# Varying a minibinder against a sugar-nucleotide hydrolase

The target is UDP-2,4-diacetamido-2,4,6-trideoxy-beta-L-altropyranose hydrolase from Burkholderiaceae.

Target sequence: MKVAIRADASVQIGSGHAVRCLTLADELRARGAEVLFISRAHQGGARALLEQRGYTCVVLPAPTISDALLGDLAHSAWLGVSMEEDLAQTAAAVQGWAADWLVVDHYAIDWRWERAMRSYVPRIMAIDDLADRRHDCDLLLDQNFYCDMETRYEGLVPAHCRCLLGPSYALLRAEFAAVSRPHREQGAVKRILLFMGGVDRDNATATALRGLNEAASAGIAIDVVLGAAAPHLEQVRALCDVTPNVHLHVQIDNMAELMASADLAIGACGSATWERCFLGLPTITIVLADNQRKSAHDLAQAGYIVNLGDVETVTPHAVARAVHAMIEDPAGRAAMSHRVEALASRRGPIAADLICE

Starting binder: SELEEIAEELLEEAEEFVEENFPDEDVEVEVEVEEKDGKKSIVATFTLGDIEYVFYMRTREQVEDFIRILEGMYDFELRRR

Backbone model:
């Protein structure tokens, strides 16, 4: 089985699309598939990350600087070239390699590109979470939770397309399947995990940590996680050094162990959301980006998280009140843990199973 | 090294492919071994006109896949003309 994956990273796009595609690639390779990545040489591109993980990639040429919009999609600019140019370049790689499947995770790509690509590859999978455009694909994955998730793609995919909708299909790193699932009974909160993403551009970590210092009693351990390249790492380190029972972790590879050992988390609404849900970890959230807001709202409405809203408006005192409320409500924490575990539990074949059939 | 030997073989195959299939075009192939963060890779650059394609490979199997990719790209360019 040969699977080609078309995904980009850049300073504008971020790395999230490439990272989730790497998780899929790992699942495919574990099932005996060969994987080829196809990625454009954007500034801040995915090349180094893909190579470090041991994947062959075709690096498409750097974007042409154009003063015109290259298409009519909300994110057309993310492609860096015209849709026709990207199609031609990708088709050459896909056909030359004789891919059995093409996976596309790109907000600038829709049914027009995918339909043309069917001349070069037998099957297409789309990874999406916007539900804002049509896809001509055989398999669609949207791992996010929305109250209307079951209907979001009505009229957007072919009738034969199989849709994998919701957190029960989430792409989860292998370490999460391997960790022992904690028994989260109605006990005291003894460990809190604070992880606002590896970069945390807005320094929400510092805001949350100040709130934790206000709310958390002696005897509660706090694990703070940041990436090595986080712009506010030294500011956070300084704050951790003067805060009792706080442990700073920089650029770790054991997140599943930290989540499994935690009783409560403060986090963002990115891909780590489904990781926390899978491990039944009750979470207070802060919205860090516009694309997180709808899912965070719907998760909170359904009782899966306590959402504090946008990082621009969240105060340490608001964090402190939410943390205190969660500490004082063991029955509520246990109920939330059960709900998120049920939300994220596997209910059938995942994308890698269906591709490798 | 074995990787450098594979890189030399790749360059020879790619130059032959270019000569046979693009005889009247300004086409360039470069192949080198690059080391980054303690890891070695074969880096092949294929230039066709003003388009540059860069490939990263670490095994002979990946090099064989690259040759098939070049053949597919040649077929595709012929159909575009």
């Amino acid at each position: 089985m040969k699977v080609a994956i078309r995904a980009d990273a850049s300073v504008q796009i971020g790395s999230g699309h490439a990272v989730r595609c790497l998780t899929l690639a790992d699942e495919l390779r574990a099932r005996g598939a060969e994987v080829l990545f196809i990625s454009r040489a954007h500034q801040g591109g995915a090349r180094a990350l893909l190579e470090q993980r041991g994947y062959t990639c075709v690096v498409l040429p750097a974007p042409t600087i154009s003063d015109a919009l290259l298409g009519d999609l909300a994110h057309s600019a993310w492609l860096g070239v015209s849709m026709e140019e990207d199609l031609a370049q990708t088709a050459a790689a896909v056909q030359g390699w004789a891919a059995d499947w093409l996976v596309v995770d790109h907000y600038a790509i829709d049914w027009r590109w995918e339909r043309a690509m069917r001349s070069y590859v037998p099957r297409i999978m789309a990874i999406d979470d916007l539900a804002d455009r049509r896809h001509d694909c055989d398999l669609l994955l949207d791992q996010n939770f929305y109250c209307d998730m079951e209907t979001r793609y009505e009229g957007l995919v072919p009738a034969h397309c199989r849709c994998l909708l919701g957190p029960s299909y989430a792409l989860l790193r292998a370490e999460f399947a391997a960790v022992s699932r904690p028994h989260r009974e109605q006990g005291a909160v003894k460990r809190i995990l604070l992880f606002m993403g590896g970069v945390d551009r807005d320094n929400a970590t510092a805001t949350a940590l100040r709130g934790l210092n206000e709310a958390a009693s002696a005897g509660i351990a706090i694990d703070v996680v940041l990436g090595a390249a986080a712009p506010h790492l030294e500011q956070v380190r300084a704050l951790c050094d003067v805060t009792p029972n706080v442990h700073l972790h920089v650029q770790i590879d054991n997140m599943a162990e930290l989540m499994a050992s935690a009783d409560l988390a403060i986090g963002a609404c990115g891909s780590a959301t489904w990781e926390r849900c899978f491990l039944g970890l009750p979470t207070i959230t802060i919205v860090l980006a516009d694309n997180q807001r709808k899912s965070a709202h719907d998760l909170a409405q359904a009782g899966y998280i306590v959402n504090l809203g946008d990082v621009e408006t969240v105060t340490p005192h608001a964090v402190a009140r939410a943390v205190h409320a969660m500490i004082e409500d063991p029955a509520g924490r246990a109920a939330m843990s059960h709900r998120v575990e049920a939300l994220a539990s596997r209910r059938g074949p995942i994308a890698a199973d269906l591709i490798c059939e | 090294s074995e990787l450098e030997e594979i890189a030399e073989e790749l360059l020879e195959e790619a130059e032959e492919f270019v000569e046979e299939n693009f005889p009247d075009e300004d086409v360039e192939v470069e192949v080198e071994v690059e080391e980054k963060d303690g890891k070695k890779s074969i880096v092949a650059t294929f230039t066709l006109g003003d388009i540059e394609y860069v490939f990263y490979m670490r095994t002979r199997e990946q090099v064989e896949d690259f040759i098939r990719i070049l053949e597919g790209m040649y077929d595709f360019e012929l159909r575009r003309r």

Every structure and binding effect described here is computed, not measured.

1. How would a binder carrying Y56E and I69P fare against the target? Prediction: likely worse than the parent, which for now is the starting design. Neither has a reliably modelled binding position, so contacts cannot explain the drop. Proline may disrupt the binder's second helix, while glutamate replaces an aromatic ring with a charge on its third strand.

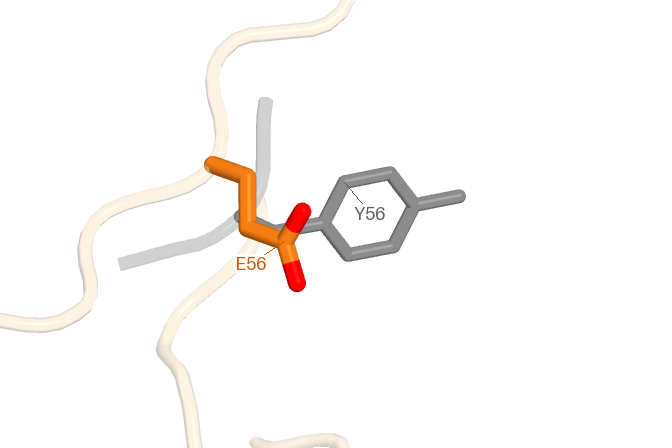
Y56E, with the parent overlaid on the variant's pose and no target residue near enough to draw; close-ups show old side chains in gray, new ones in orange and target residues in blue. The close-ups each come from a single predicted structure, whose polar contacts are dashed; only those that persist from model to model count as bonds in the text.

2. What is the expected effect of E52Y and F76Y? Prediction: about the same binding. These substitutions put tyrosines on the binder's third strand and in a loop near its C-terminus. The placement on the target remains uncertain, and the parent stays.

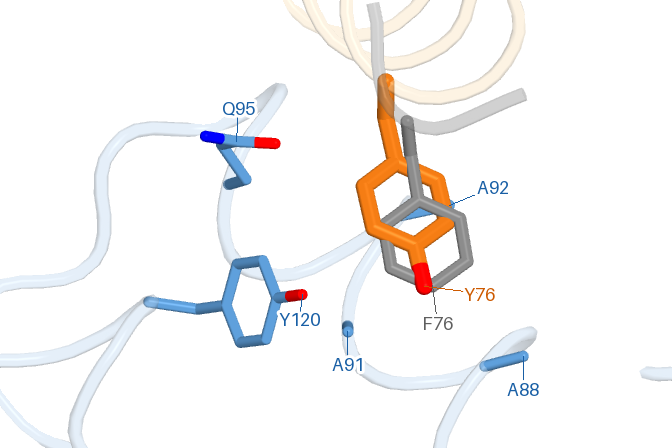
F76Y beside target A88, A91, A92, Q95 and Y120.

3. What do I51K and V54A mean for target engagement? Prediction: probably much stronger engagement. A well-defined complex appears. Binder K51 lies against target P61 and forms a salt bridge with target E85, which isoleucine cannot do. Binder A54 touches target V59, and their backbones hydrogen-bond, joining the binder's third strand to a target strand. Either substitution could be responsible, and both pass into the new parent.

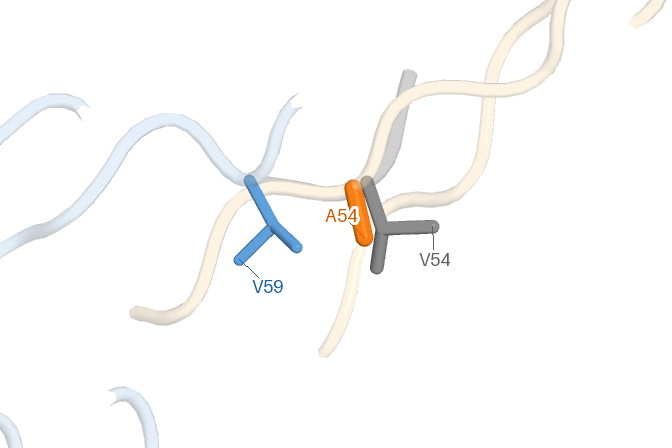
V54A beside target V59.

4. Is binding preserved with E52M, F55L, Y56F and I69T? Prediction: no, it is greatly reduced. The complex loses its definition. In the parent, binder F55 covers target L36, T56, C57 and V58, and binder I69 meets target L36, V58 and W97. Shrinking both may strip this largely nonpolar patch of its cover. Binder E52 only grazed the target and Y56 rested on target R47, E51 and V59, but their replacements cannot be judged separately.

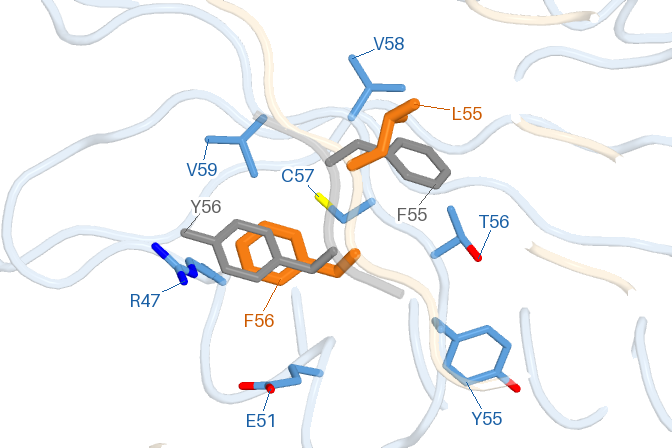
Y56F and F55L with target R47, E51 and residues 55 to 59.

5. Would you expect A54S and Y56F to loosen the binder's hold? Prediction: no, they tighten it. Binder F56 keeps tyrosine's contacts with target R47, E51 and V59, adds T56 and C57, and hydrogen-bonds to T56 through its backbone. Without the hydroxyl, the ring may settle more closely. Binder S54 retains the backbone bond to target V59 but no longer packs against it, and binder I69 leaves target V58. The pair is carried forward.

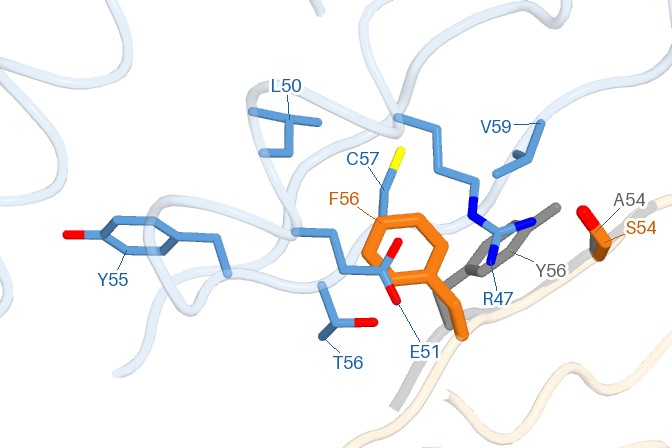
Y56F and A54S with target R47, E51, T56, C57, V59 and neighbors.

6. With Y53L and F56L, would the binder hold on more firmly? Prediction: no, far less firmly. No dependable binding position remains. Binder Y53 had rested on target L60, P61 and Q89, and F56 had stretched from the target's R47 helix to its V59 strand. Leucine is hydrophobic too, but probably lacks the reach and flat face of these rings.

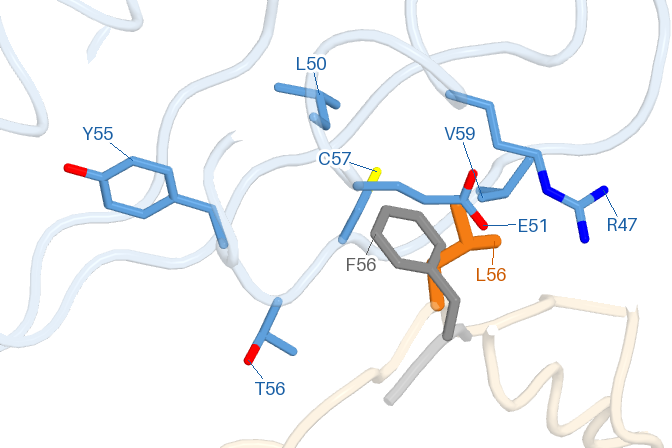
F56L with target R47, E51, T56, C57, V59 and neighbors.

7. How would a binder carrying E52I and F55H compare with the parent? Prediction: likely much worse. Its placement becomes uncertain. Binder E52 only brushed target L60 and P61, whereas F55 lay along target T56, C57 and V58. That makes the smaller, more polar histidine the likelier culprit, though the two substitutions are not tested apart.

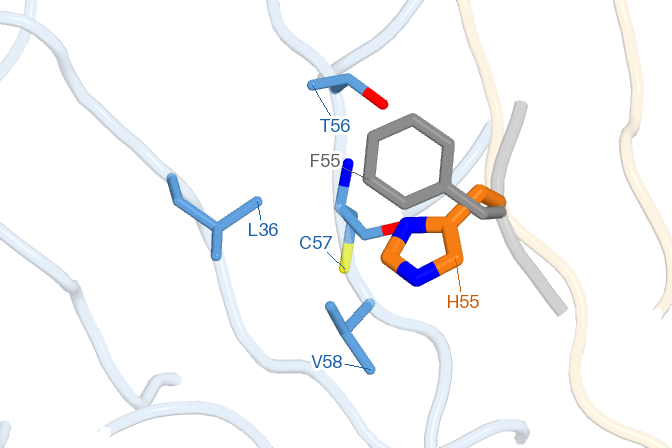
F55H, overlaid on the parent's pose, with target L36, T56, C57 and V58.

8. What should we expect from F56L and F76V? Prediction: greatly diminished binding. The binder still docks, but covers less. Its L56 forms a backbone bond with target C57, yet packs only against R47, one of phenylalanine's several partners. Binder F76 had spanned target A91, A92, Q95 and Y120, while valine reaches just A88 and A92. Both sites appear to need a larger side chain.

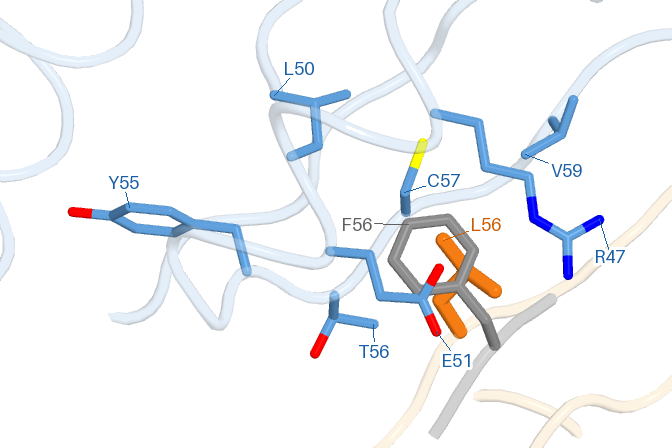
F56L among target R47, L50, E51, Y55, T56, C57 and V59.

9. How do S41N, L48K, K51L and S54V affect engagement? Prediction: probably much weaker engagement. Binder L51 still touches target P61 but cannot form the salt bridge to E85, a plausible source of the loss. Binder N41 keeps a hydrogen bond to target E51, V54 keeps the backbone bond and packs against target V59, and K48 gives up a marginal contact with target A92. Elsewhere, binder E34 loses its salt bridge to target R47, and binder Y53 leaves target Q89.

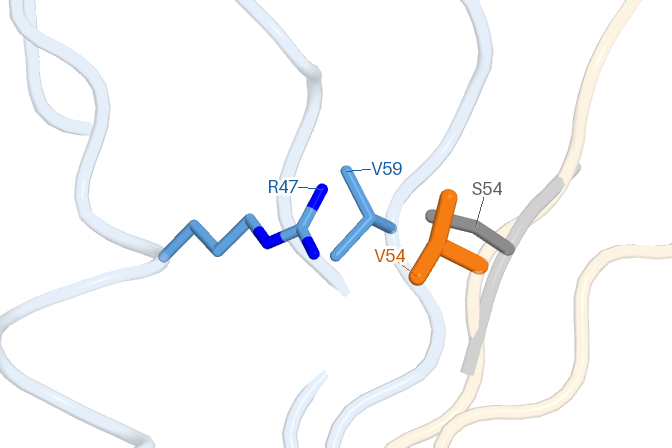
S54V with target R47 and V59.

10. Does binding survive S41N, S54T, Y74R and E77D? Prediction: it is preserved and improved. Binder T54 keeps the backbone bond and adds packing against target V59, plausibly because threonine brings a methyl group and suits strands. Binder N41 hydrogen-bonds to the backbone of target E51. Neither binder position 74 nor 77 makes a lasting contact, before or after. Elsewhere, binder K36 gains a salt bridge to target E51, and binder R58 and Q62 engage target G54, while binder M73 leaves target A92. All four substitutions enter the parent, with no way to credit just one.

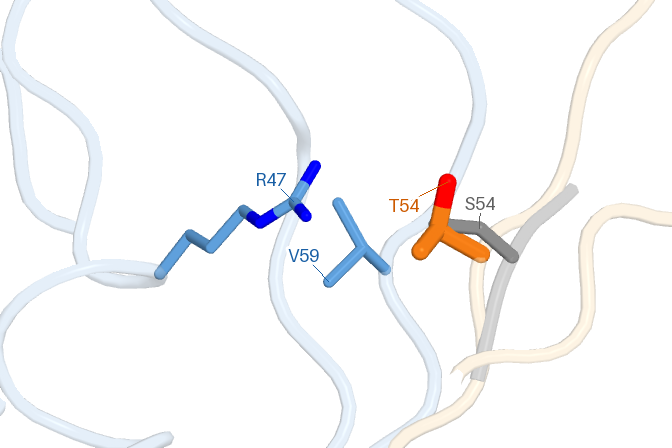
S54T with target R47 and V59.

11. Would Y53V and R68K loosen the hold? Prediction: yes, considerably. The model no longer settles on a complex. R68K, in the binder's second helix, keeps a positive charge that already sat near target K2, so it looks like the milder change. Valine is probably too short to cover target L60, P61 and Q89 as binder Y53 did.

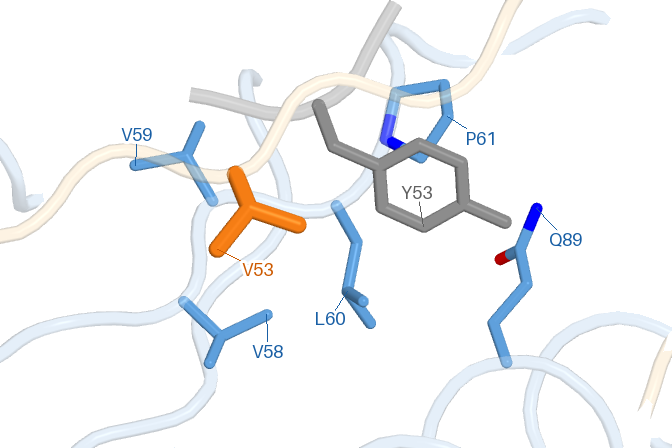
Y53V with target V58, V59, L60, P61 and Q89.

12. Would Y53L, T54V, F56L and F76V give a firmer grip? Prediction: no, a far weaker one. The binding position is again unresolved. The binder loses three rings, which had met the target around P61, R47 and A92, along with the hydroxyl of T54 beside target V59. The result fits the earlier setbacks with smaller side chains at these aromatic sites.

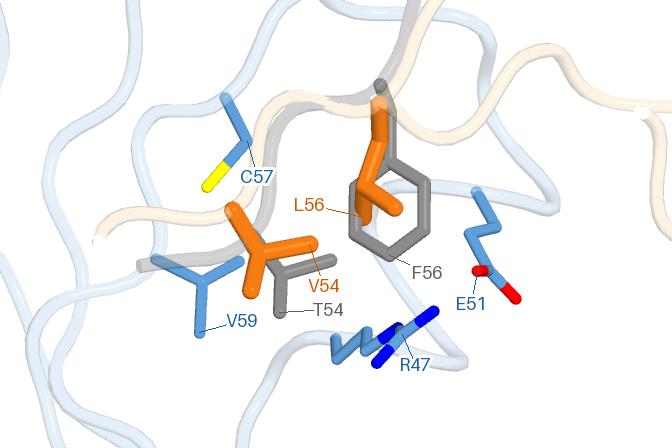
F56L and T54V with target R47, E51, C57 and V59.

13. How would the binder fare with K51E and Y53L? Prediction: likely far worse than the parent. No clear docking arrangement emerges. Glutamate at binder position 51 would face target E85 with a like charge, turning attraction into repulsion. Leucine at 53 also removes the ring beside target P61, so both substitutions may undermine the same end of the strand.

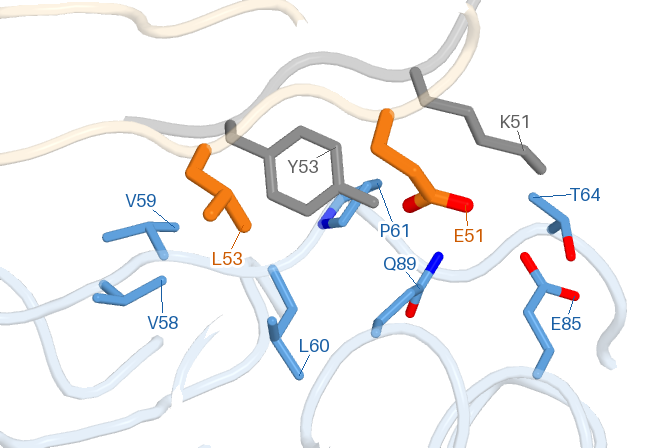
Y53L and K51E with target L60, P61, E85, Q89 and neighbors.

14. What effect is expected from E52T, T54V, F55V and Q62L? Prediction: diminished binding. The strand contacts persist: binder T52 still skims the target, V54 still pairs with target V59, and V55 touches target V58 as phenylalanine did. Binder L62 trades glutamine's hydrogen bond to the backbone of target G54 for packing against target T56. Binder N41 also loses its bond to target E51, and binder I69 leaves target L36 and A93. These losses around the strand may explain the decline.

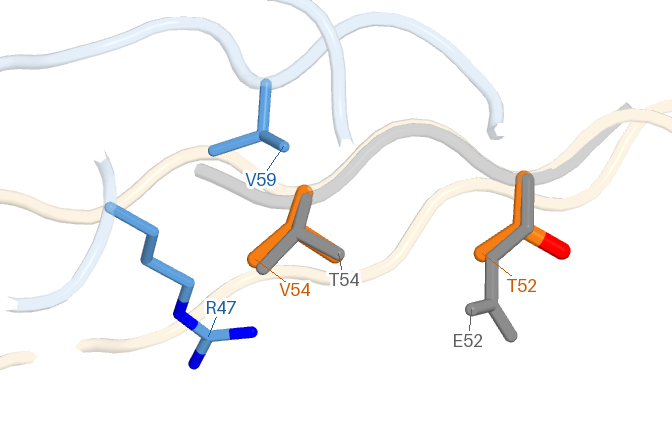
T54V and E52T with target R47 and V59.

15. What follows for engagement from E34D, N41S, Y53D and R58T? Prediction: probably far weaker engagement. The binder has no convincing placement. Shorter side chains may miss the parent's links from binder E34 to target R47, and from binder N41 and R58 to the backbone of target E51. Aspartate at 53 also brings a charge to the nonpolar surface of target L60 and P61.

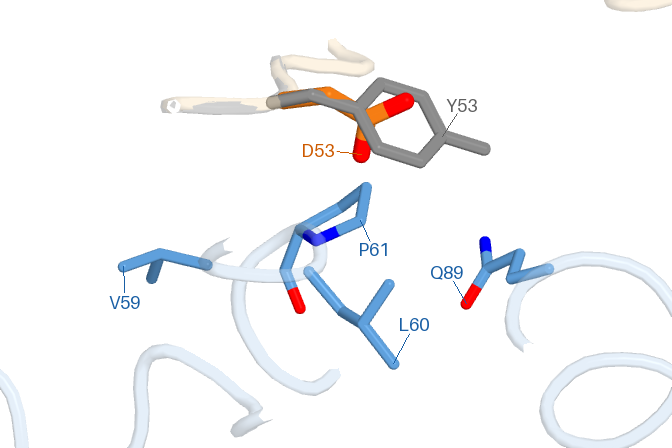
Y53D, overlaid on the parent's pose, with target V59, L60, P61 and Q89.

16. Is binding maintained with E52F, T54D, G72Q and R81K? Prediction: no, it falls sharply. Yet binder D54 keeps its contacts with target V59 and adds a salt bridge to target R47, while binder Q72 packs against target A92, Q95 and G96, where glycine made little contact. Binder F52 stays peripheral, K81 lacks arginine's contact with target A88, and binder N41 and Q62 lose their bonds to the target backbone. The contacts do not readily explain so large a drop, though aspartate generally suits strands poorly.

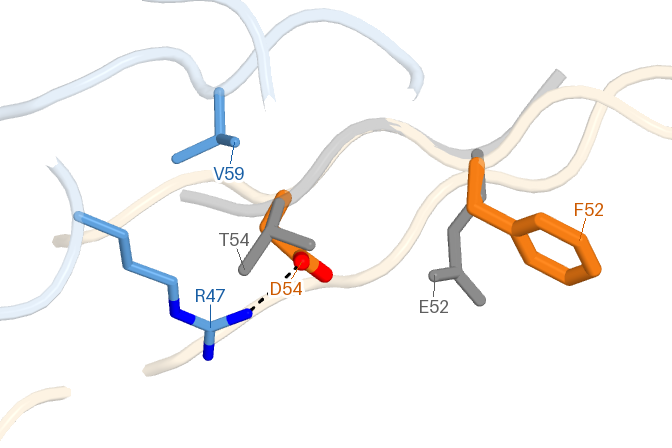
T54D and E52F with target R47 and V59.

17. Would you expect F56L and G72I to loosen the hold? Prediction: yes, by a wide margin. Binder L56 retains the backbone bond to target C57 and touches target R47 and E51, but no longer packs against C57 or V59. Binder I72 now rests on target A92, while binder N41 and Q62 again lose their hydrogen bonds. Leucine probably underfills the site at 56, although crowding from the bulkier residue at 72 could contribute.

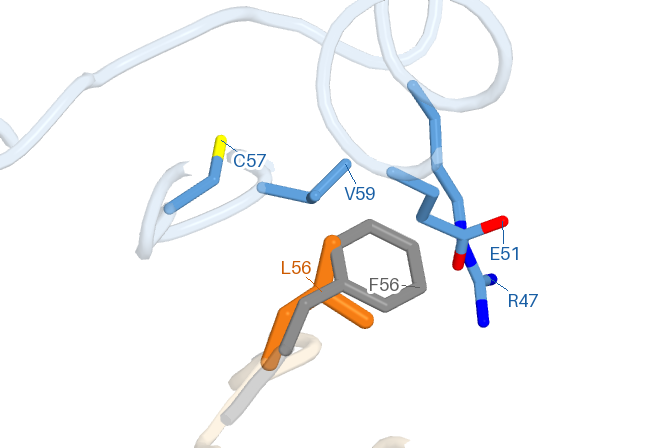
F56L with target R47, E51, C57 and V59.

The best design is variant 10, predicted to bind far better than the start. It carries S41N, I51K, V54T, Y56F, Y74R and E77D.

Final binder: SELEEIAEELLEEAEEFVEENFPDEDVEVEVEVEEKDGKKNIVATFTLGDKEYTFFMRTREQVEDFIRILEGMRDFDLRRR

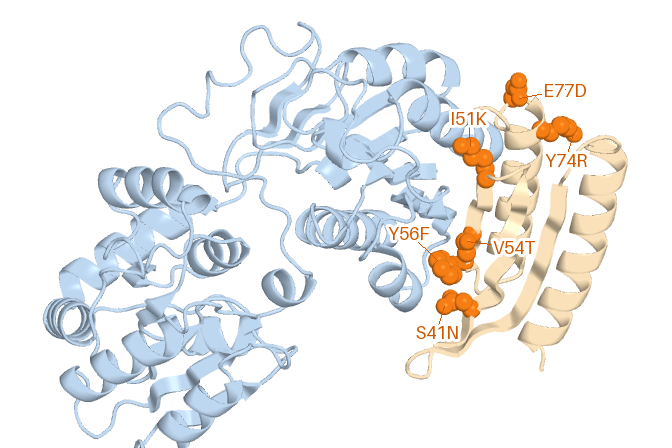
The final complex, with the target in pale blue, the binder in pale orange and side chains that differ from the start as orange spheres.

What does this target want from a binder? The predictions favor a strand paired with the target's own, with backbone bonds from binder positions 54 and 56 to target V59 and C57. Along that strand, they favor lysine at 51 facing target E85, tyrosine at 53 over target L60 and P61, and phenylalanines at 55 and 56 against target V58 and the R47–V59 surface. Alanine, serine and threonine at 54 each appear in improved variants, with threonine in the best.

Beyond the strand, the models favor hydrophobic cover from binder I69 on target L36, A93 and W97, and from binder F76 around target A92 and Y120. Long or hydrogen-bonding side chains line the edge: binder E34 pairs with target R47, binder K36, N41 and R58 meet target E51, and binder Q62 reaches the backbone of target G54.

The predictions disfavor replacing the rings at binder positions 53, 55, 56 and 76 with smaller side chains, removing or reversing the charge at 51, and putting aspartate at 53 or 54. Because every variant combines substitutions, these preferences are inferences, best supported at 53 and 56, where losing the ring repeatedly accompanies weaker predicted binding.